# Designing a minibinder for ubiquitin-like protein 5

The target is ubiquitin-like protein 5 from Drosophila melanogaster.

Target sequence: MIEITCNDRLGKKVRVKCNPDDTIGDLKKLIAAQTGTKHEKIVLKKWYTIFKDPIRLSDYEIHDGMNLELYYQ

Starting binder sequence: SRLMAVRLIVPINQVFELLPNRLPEETYRRLDDVTRRVIEALDELVDKDAGDDEAIAYYIRKMKEVKEEAKRSPAAAERAIRVLEEAEAMLNQ

A model of the two together, with the target as the first chain:
Amino acid sequence: MIEITCNDRLGKKVRVKCNPDDTIGDLKKLIAAQTGTKHEKIVLKKWYTIFKDPIRLSDYEIHDGMNLELYYQ
Amino acid sequence: SRLMAVRLIVPINQVFELLPNRLPEETYRRLDDVTRRVIEALDELVDKDAGDDEAIAYYIRKMKEVKEEAKRSPAAAERAIRVLEEAEAMLNQ
């Protein structure tokens, strides 16, 4: 179990507990449930990476306490 | 393969995260430009589940070496540019 902080462009933080074996798609669904949004509209980024839905968090080396950028499309 | 492309994307971002805003403007621009092109090409490999895994593995190793150098010195930026230019050439084959 790890905790990820997702920061939107308005400065709001969404803290989500998840498993490293979850996919990015799974993480988006957890965020959507917590924020009342649709997971299909969520984009997660860090630096040059736009995180792709089928890839596991562990494969991107996303770690406990990591900050991700949260966008809605 | 999709997984191997992701494994190269990771150290590329890590190198960029380690290099401080102390780079000369020209060096920063060169690094930014080549990084964007390489990441875009790798993202296509992720989408298509494609790419030369042996060649990608070589560049994973090279980028991890650059990452270790970047922890100690901003001079790693010039090496990052050279490795990324080579990776770009490989991805365009």

All structures and binding outcomes here are computed predictions, not experimental measurements.

## Step 1

In the starting binder, Leu3 touches target Asp59, Asp43 touches target Lys52, and Asn13 rests on target Trp47 while hydrogen-bonding to Thr49 and the Tyr48 backbone. What happens to binding with p.Leu3Lys/p.Asn13Trp/p.Asp43Trp?

Predicted binding gets far weaker, and no reliable complex emerges. Replacing small polar side chains with tryptophans may cost hydrogen bonds and crowd the interface, but no single mutation can be blamed. The starting design remains the incumbent, the best so far.

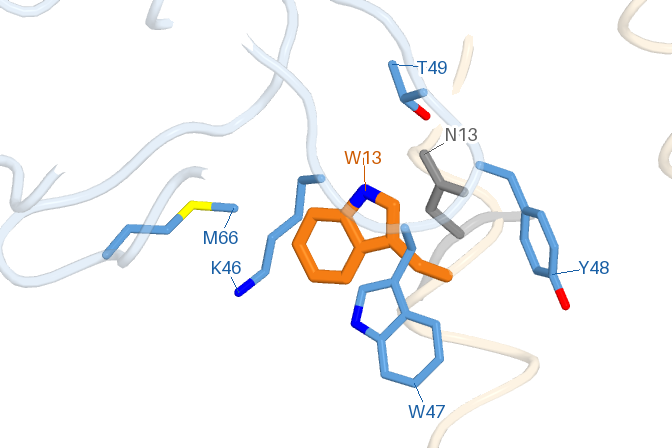
Binder p.Asn13Trp beside target Lys46, Trp47, Tyr48, Thr49 and Met66, with the old side chain gray, the new one orange and target residues blue. Each close-up shows one of several predicted models, with close polar atoms joined by dashes; the text goes by what most predictions agree on, which may be fewer bonds.

## Step 2

Binder Ile9 contacts target Thr49, and binder Glu17 contacts target Trp47. Binder Asp32 and Thr35 lie against target Tyr48, with Asp32 also hydrogen-bonding to it. Does p.Ile9Thr/p.Glu17Tyr/p.Asp32Met/p.Thr35Ile gain or lose affinity compared with the incumbent?

It loses a great deal of predicted affinity and is dropped. The binder cannot be placed with confidence. Methionine cannot reproduce the aspartate's hydrogen bond, and threonine offers less nonpolar surface at position 9, so either may contribute.

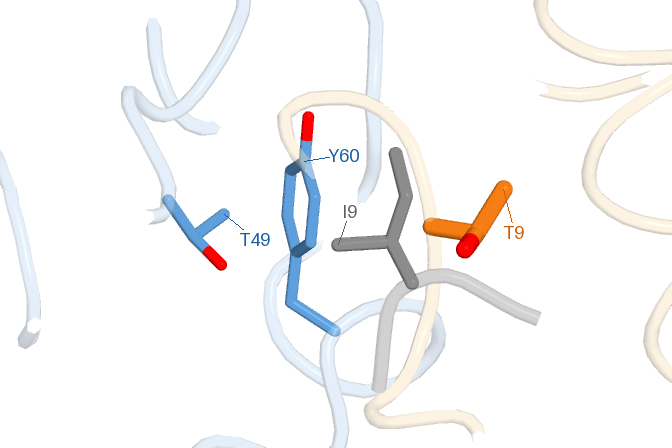
Binder p.Ile9Thr with target Thr49 and Tyr60.

## Step 3

Binder Phe16 sits against target Trp47 and Tyr48, while binder Asp32 and Asp43 meet target Tyr48 and Lys52, respectively. Is p.Phe16Trp/p.Asp32Asn/p.Asp43Asn predicted to bind more strongly?

No, it appears to bind far more weakly, so the incumbent stays. Without a dependable bound structure, the cause is unclear. Asp32 is replaced here as in step 2, hinting that its hydrogen bond to target Tyr48 matters.

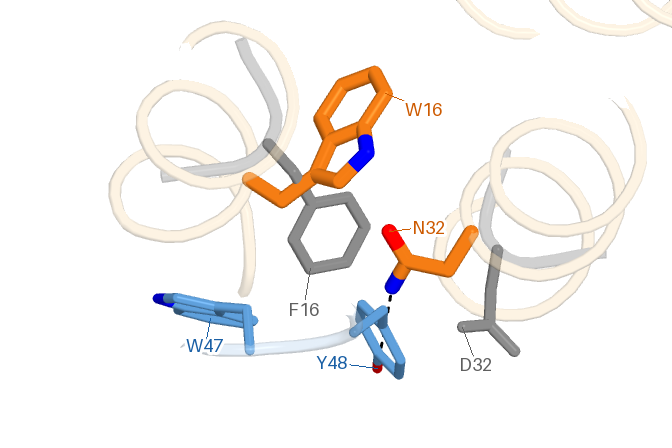
Binder p.Phe16Trp/p.Asp32Asn with target Trp47 and Tyr48.

## Step 4

Binder Thr35 touches target Tyr48, whereas binder Ala5, Met63 and Ala89 make no lasting target contact. Is it true or false that p.Ala5Val/p.Thr35His/p.Met63Leu/p.Ala89Lys binds less tightly than the incumbent?

True: it is predicted to bind much less tightly and is discarded. Its position on the target becomes uncertain. Histidine may fit poorly beside the tyrosine, or the other mutations may disturb the binder's own helices.

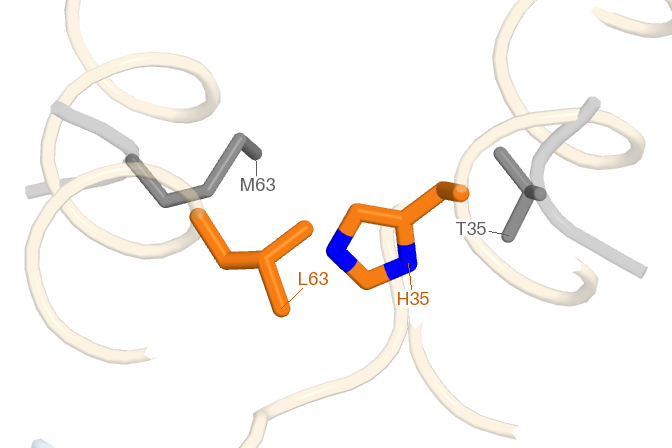
Binder p.Thr35His/p.Met63Leu, with the old binder overlaid on the new pose and no target residue near enough to draw.

## Step 5

Binder Thr35, on helix 2, leans on target Tyr48, while binder Ala57 and Pro74, on helices 3 and 4, lie outside the interface. Is the interaction likely to be reinforced by p.Thr35Phe/p.Ala57Glu/p.Pro74Ala?

Yes, it is predicted to be greatly reinforced, and this variant becomes the incumbent. Binder Phe35 reaches both target Trp47 and Tyr48, while the other new residues stay out of contact. An aromatic ring against these aromatic neighbors is the likeliest explanation, though it is not tested alone.

Nearby, binder Ile39 gains contact with target Thr49, and binder Asp43 hydrogen-bonds to the target Ile50 backbone. Binder Asn13 and Phe16 let go of target Tyr48.

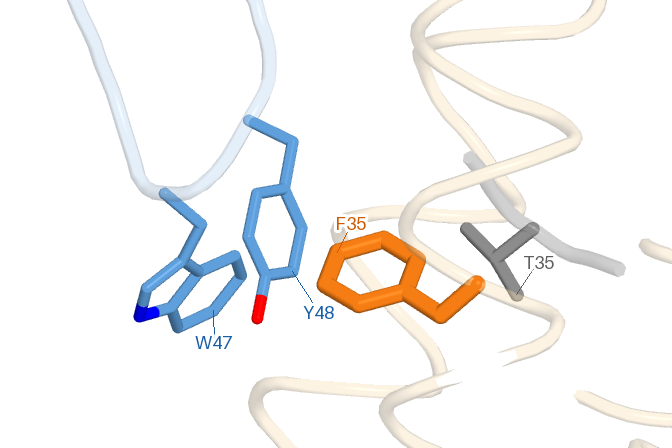
Binder p.Thr35Phe with target Trp47 and Tyr48.

## Step 6

Binder Pro11 has no steady partner, Phe16 touches target Trp47, and Phe35 spans target Trp47 and Tyr48. Binder Asp43 meets target Lys52 and the Ile50 backbone. What happens to binding with p.Pro11Val/p.Phe16Trp/p.Phe35Tyr/p.Asp43Ile?

Predicted binding is roughly unchanged, and the incumbent stands. The new aromatics keep their predecessors' partners. Binder Ile43 trades the backbone hydrogen bond and lysine contact for packing against target Thr49 and Ile50, perhaps an even exchange. Binder Arg2 also reaches target Pro54.

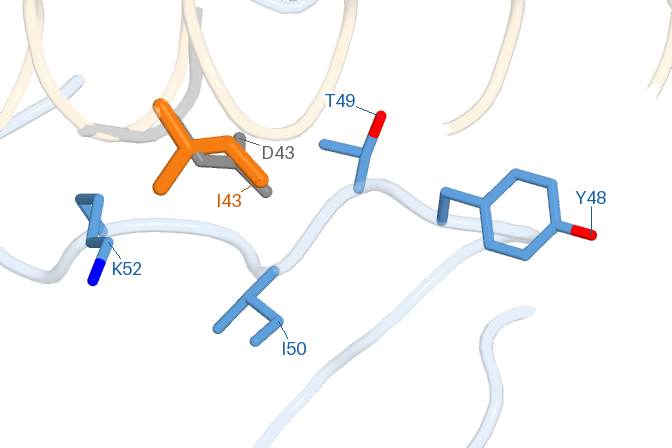
Binder p.Asp43Ile with target Tyr48, Thr49, Ile50 and Lys52.

## Step 7

Binder Gln14 hydrogen-bonds to target Glu61, and binder Asp43 bonds to the target Ile50 backbone while touching Lys52. Ser73, in a binder loop, has no target partner. Does p.Gln14Lys/p.Asp43Asn/p.Ser73Asp gain or lose affinity?

It gains predicted affinity, and all three mutations enter the incumbent. Binder Lys14 forms a salt bridge with target Glu61. Binder Asn43 rests on target Ile50 and hydrogen-bonds to the Tyr48 and Ile50 backbones, plausibly because an amide can donate as well as accept. Either change could explain the gain, while binder Asp73 remains out of contact.

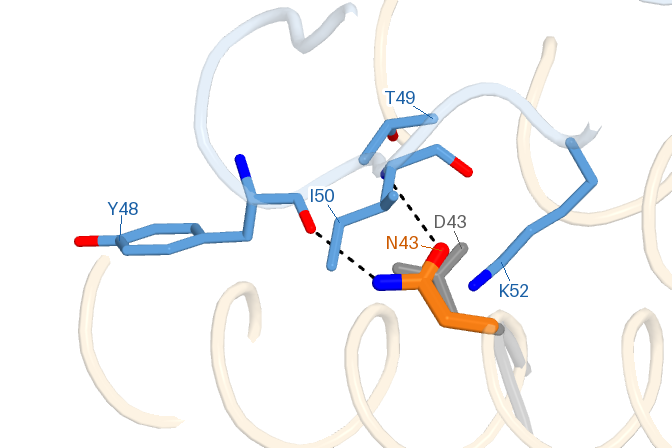
Binder p.Asp43Asn with target Tyr48, Thr49, Ile50 and Lys52.

## Step 8

Binder Lys14 pairs with target Glu61, while binder Pro11, Glu57 and Asp73 have no regular target contact. Is p.Pro11Val/p.Lys14Gln/p.Glu57Ala/p.Asp73Ser predicted to bind more strongly?

No, it appears comparable, and the incumbent is kept. The salt bridge reverts to a hydrogen bond, and binder Arg2 reaches target Pro54. Binder Asn43 loses its packing against target Ile50 but retains its hydrogen bonds. Since reverting positions 14 and 73 seems to cost little, Asn43 probably accounts for much of the gain in step 7.

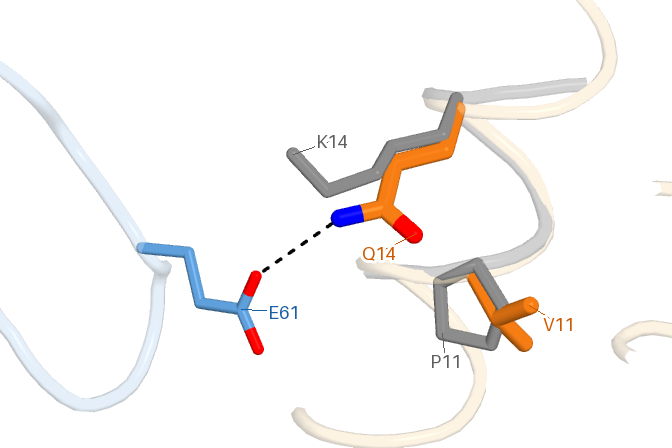
Binder p.Lys14Gln/p.Pro11Val with target Glu61.

## Step 9

Binder Pro11 and Pro20 on helix 1, Ala41 on helix 2 and Ala80 on helix 4 all lack steady target contacts. Is it true or false that p.Pro11Val/p.Pro20Lys/p.Ala41Lys/p.Ala80Phe binds less tightly than the incumbent?

False: it is predicted to bind slightly more tightly and becomes the incumbent. Of the new binder residues, only Lys20 reaches the target, lying against Trp47. Lysine's long hydrocarbon stem can cover an aromatic ring, and removing prolines may steady the helix, but these effects are not separated.

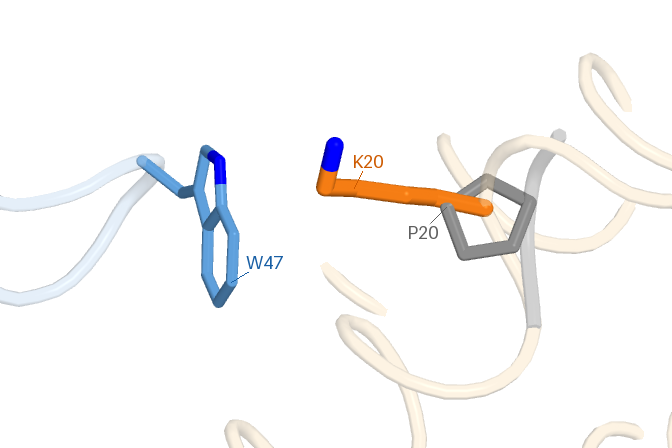
Binder p.Pro20Lys with target Trp47.

## Step 10

Binder Lys20 touches target Trp47, and binder Phe35 touches both that ring and target Tyr48. Binder Tyr28 and Tyr58 sit outside the interface. Is the interaction likely to be reinforced by p.Lys20Phe/p.Tyr28Phe/p.Phe35Tyr/p.Tyr58Lys?

No, the predicted strength stays about the same, and nothing is carried forward. Binder Phe20 and Tyr35 keep the same partners, suggesting that position 20 needs no positive charge. At target Trp47, binder Glu17 switches from packing to a hydrogen bond and binder Asn13 loses contact.

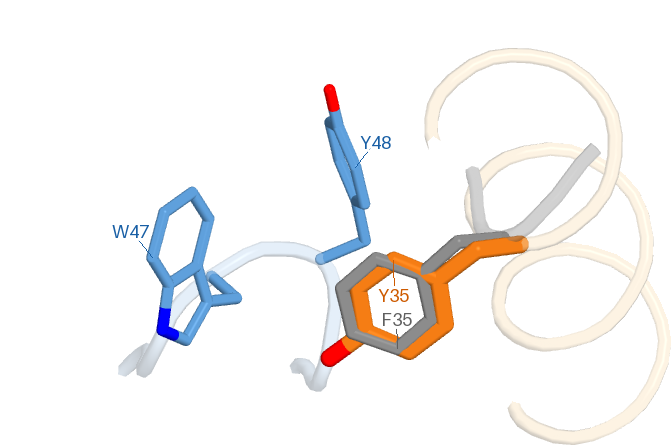
Binder p.Phe35Tyr with target Trp47 and Tyr48.

## Step 11

Binder Phe35 lies against target Trp47 and Tyr48, while binder Asp49 and Ala74 have no target partners. What happens to binding with p.Phe35Tyr/p.Asp49Asn/p.Ala74Pro?

Computed binding hardly changes, so the incumbent remains. Tyrosine again touches both target rings, and its hydroxyl seems to add little. Restoring binder Pro74 here and Ala57 in step 8 has no evident cost, which points to Phe35 as the main contributor in step 5.

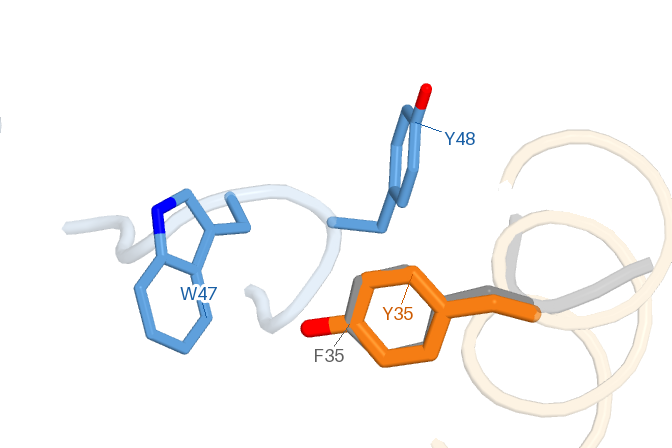
The binder's p.Phe35Tyr mutation beside target Trp47 and Tyr48.

## Step 12

Binder Lys14 pairs with target Glu61, and binder Lys20 and Phe35 cover target Trp47, with Phe35 also meeting target Tyr48. Pro24 sits in a binder loop, out of contact. Does p.Lys14Gln/p.Lys20Pro/p.Pro24Asp/p.Phe35Lys gain or lose affinity?

Predicted affinity falls sharply, and the variant is set aside. Neither Pro20 nor Lys35 of the binder holds a target contact, and binder Asn13, Phe16 and Glu17 all lose target Trp47. Glutamine at position 14 is tolerated in step 8, so the loss of packing around the tryptophan is the likelier cause.

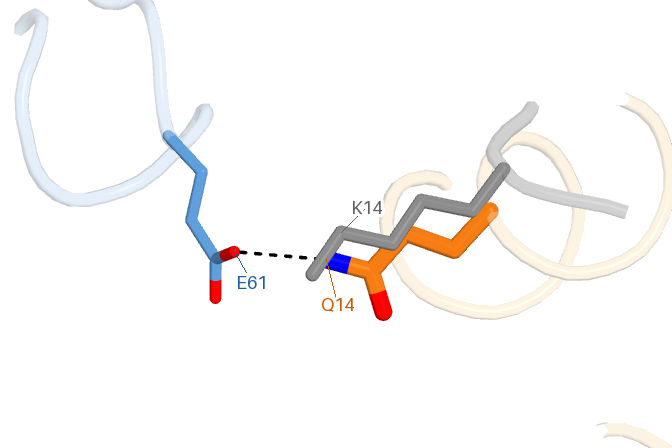
Binder p.Lys14Gln with target Glu61.

## Step 13

Binder Val6 nestles against target Ile55, Asp59 and Tyr60, binder Val10 against target Tyr60 and Glu61, and binder Phe16 against target Trp47. Is p.Val6Asp/p.Val10His/p.Phe16Tyr predicted to bind more strongly?

No, it appears far weaker, and the incumbent holds. No trustworthy bound arrangement is found. Aspartate would bring a negative charge into a partly nonpolar patch beside target Asp59, and histidine may be too large for the valine's place, though neither is tested alone.

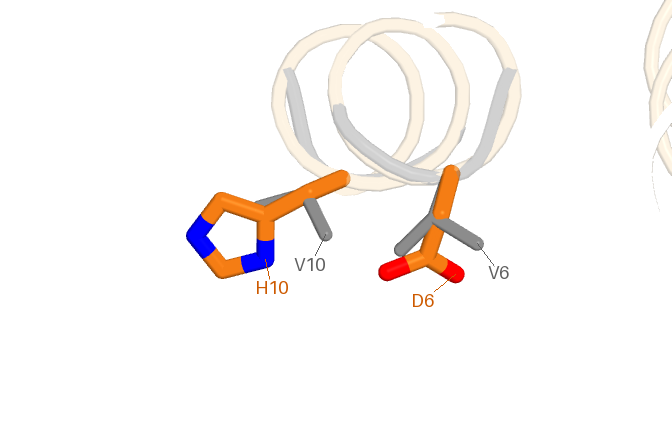
Binder p.Val6Asp/p.Val10His, with the old binder overlaid on the new pose and no target residue close enough to show.

## Step 14

Binder Val10 contacts target Tyr60 and Glu61. Binder Asn13 touches target Trp47 and hydrogen-bonds to Thr49, while binder Phe35 spans target Trp47 and Tyr48. Is it true or false that p.Val10Asn/p.Asn13Leu/p.Phe35Lys binds less tightly than the incumbent?

True: modelled binding is much weaker, and the mutations are dropped. Binder Lys35 only grazes the target rings, and binder Leu13 cannot hydrogen-bond to target Thr49. Binder Asn10 adds hydrogen bonds to target Glu61 and the Asp59 backbone, but binder Val6 loses target Ile55 and Asp59. The new polar contacts apparently cannot offset these losses, and Lys35 is a suspect shared with step 12.

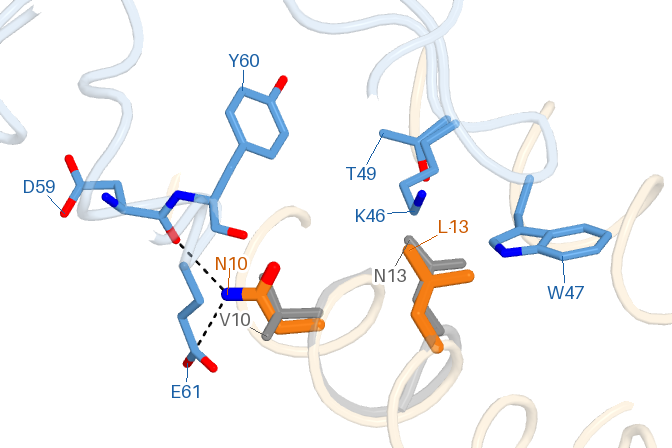
Binder p.Val10Asn/p.Asn13Leu with target Lys46, Trp47, Thr49, Asp59, Tyr60 and Glu61.

## Step 15

Binder Val6 fits against target Ile55, Asp59 and Tyr60, binder Lys14 pairs with target Glu61, and binder Arg36 lies on target Tyr48. Is the interaction likely to be reinforced by p.Val6Trp/p.Lys14His/p.Arg36Trp?

No, it is predicted to be severely undermined, so the incumbent stays. The binder shifts: its Trp6 now meets target Thr49, Phe51 and Tyr60, and its His14 touches target Trp47, leaving no salt bridge there. Binder Trp36 retains target Tyr48, but binder Ile9 and Val10 lose target Thr49 and Tyr60, respectively. Bulk at position 6 probably pushes helix 1 out of place.

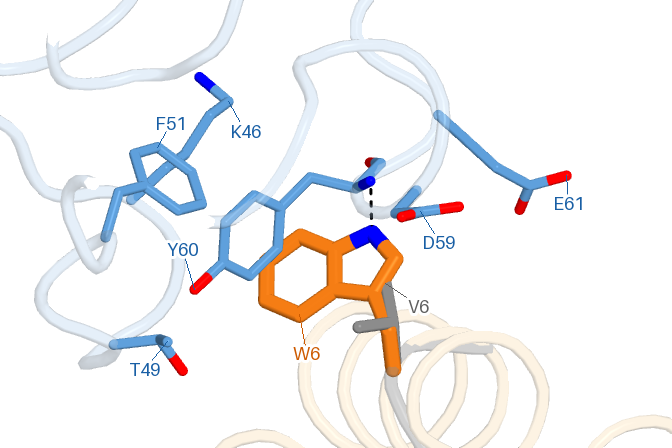
Binder p.Val6Trp, with the old binder overlaid on the new pose, beside target Lys46, Thr49, Phe51, Asp59, Tyr60 and Glu61.

## Step 16

Binder Phe16 rests on target Trp47, while Ala74 and Arg82 on binder helix 4 make no lasting target contact. What happens to binding with p.Phe16Trp/p.Ala74Pro/p.Arg82Lys?

Expected binding is roughly unchanged, and the incumbent is retained. Binder Trp16 still touches target Trp47 and finds no new partner, so the larger ring seems tolerated without adding much.

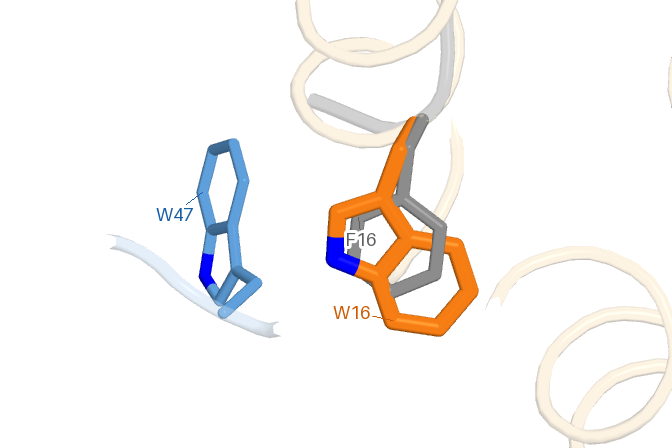
Binder p.Phe16Trp with target Trp47.

## The final design

The best design is the incumbent from step 9, which has a confidently modelled interface and is predicted to bind far better than the start. It carries p.Pro11Val/p.Gln14Lys/p.Pro20Lys/p.Thr35Phe/p.Ala41Lys/p.Asp43Asn/p.Ala57Glu/p.Ser73Asp/p.Pro74Ala/p.Ala80Phe.

Final binder sequence: SRLMAVRLIVVINKVFELLKNRLPEETYRRLDDVFRRVIEKLNELVDKDAGDDEAIEYYIRKMKEVKEEAKRDAAAAERFIRVLEEAEAMLNQ

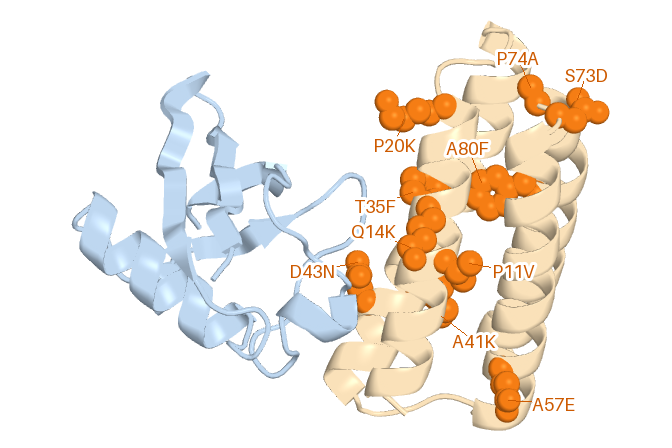
The whole final complex, with the target pale blue, the binder pale orange and side chains that differ from the start as orange spheres.

## What this target wants from a binder

The predictions favor covering the target's Trp47 and Tyr48 loop with binder helices 1 and 2. The clearest preference is an aromatic ring at binder position 35, either phenylalanine or tyrosine. Target Trp47 also accepts phenylalanine or tryptophan at binder position 16, and lysine or phenylalanine at 20.

Asparagine appears favored at binder position 43, where it hydrogen-bonds to the target backbone. The best design also keeps the hydrogen bonds from binder Asn13 to target Thr49 and from binder Asp32 to target Tyr48, plus the salt bridge from binder Asp47 to target Lys52. Either lysine or glutamine at binder position 14 suits target Glu61.

At binder positions 6 and 10, facing the patch around target Tyr60, the predictions favor keeping the compact, nonpolar valines. They argue against charge or bulk at 6, polar replacements at 10, large nonpolar residues at 13, replacing Asp32, and lysine at 35, although each warning comes from variants with several mutations.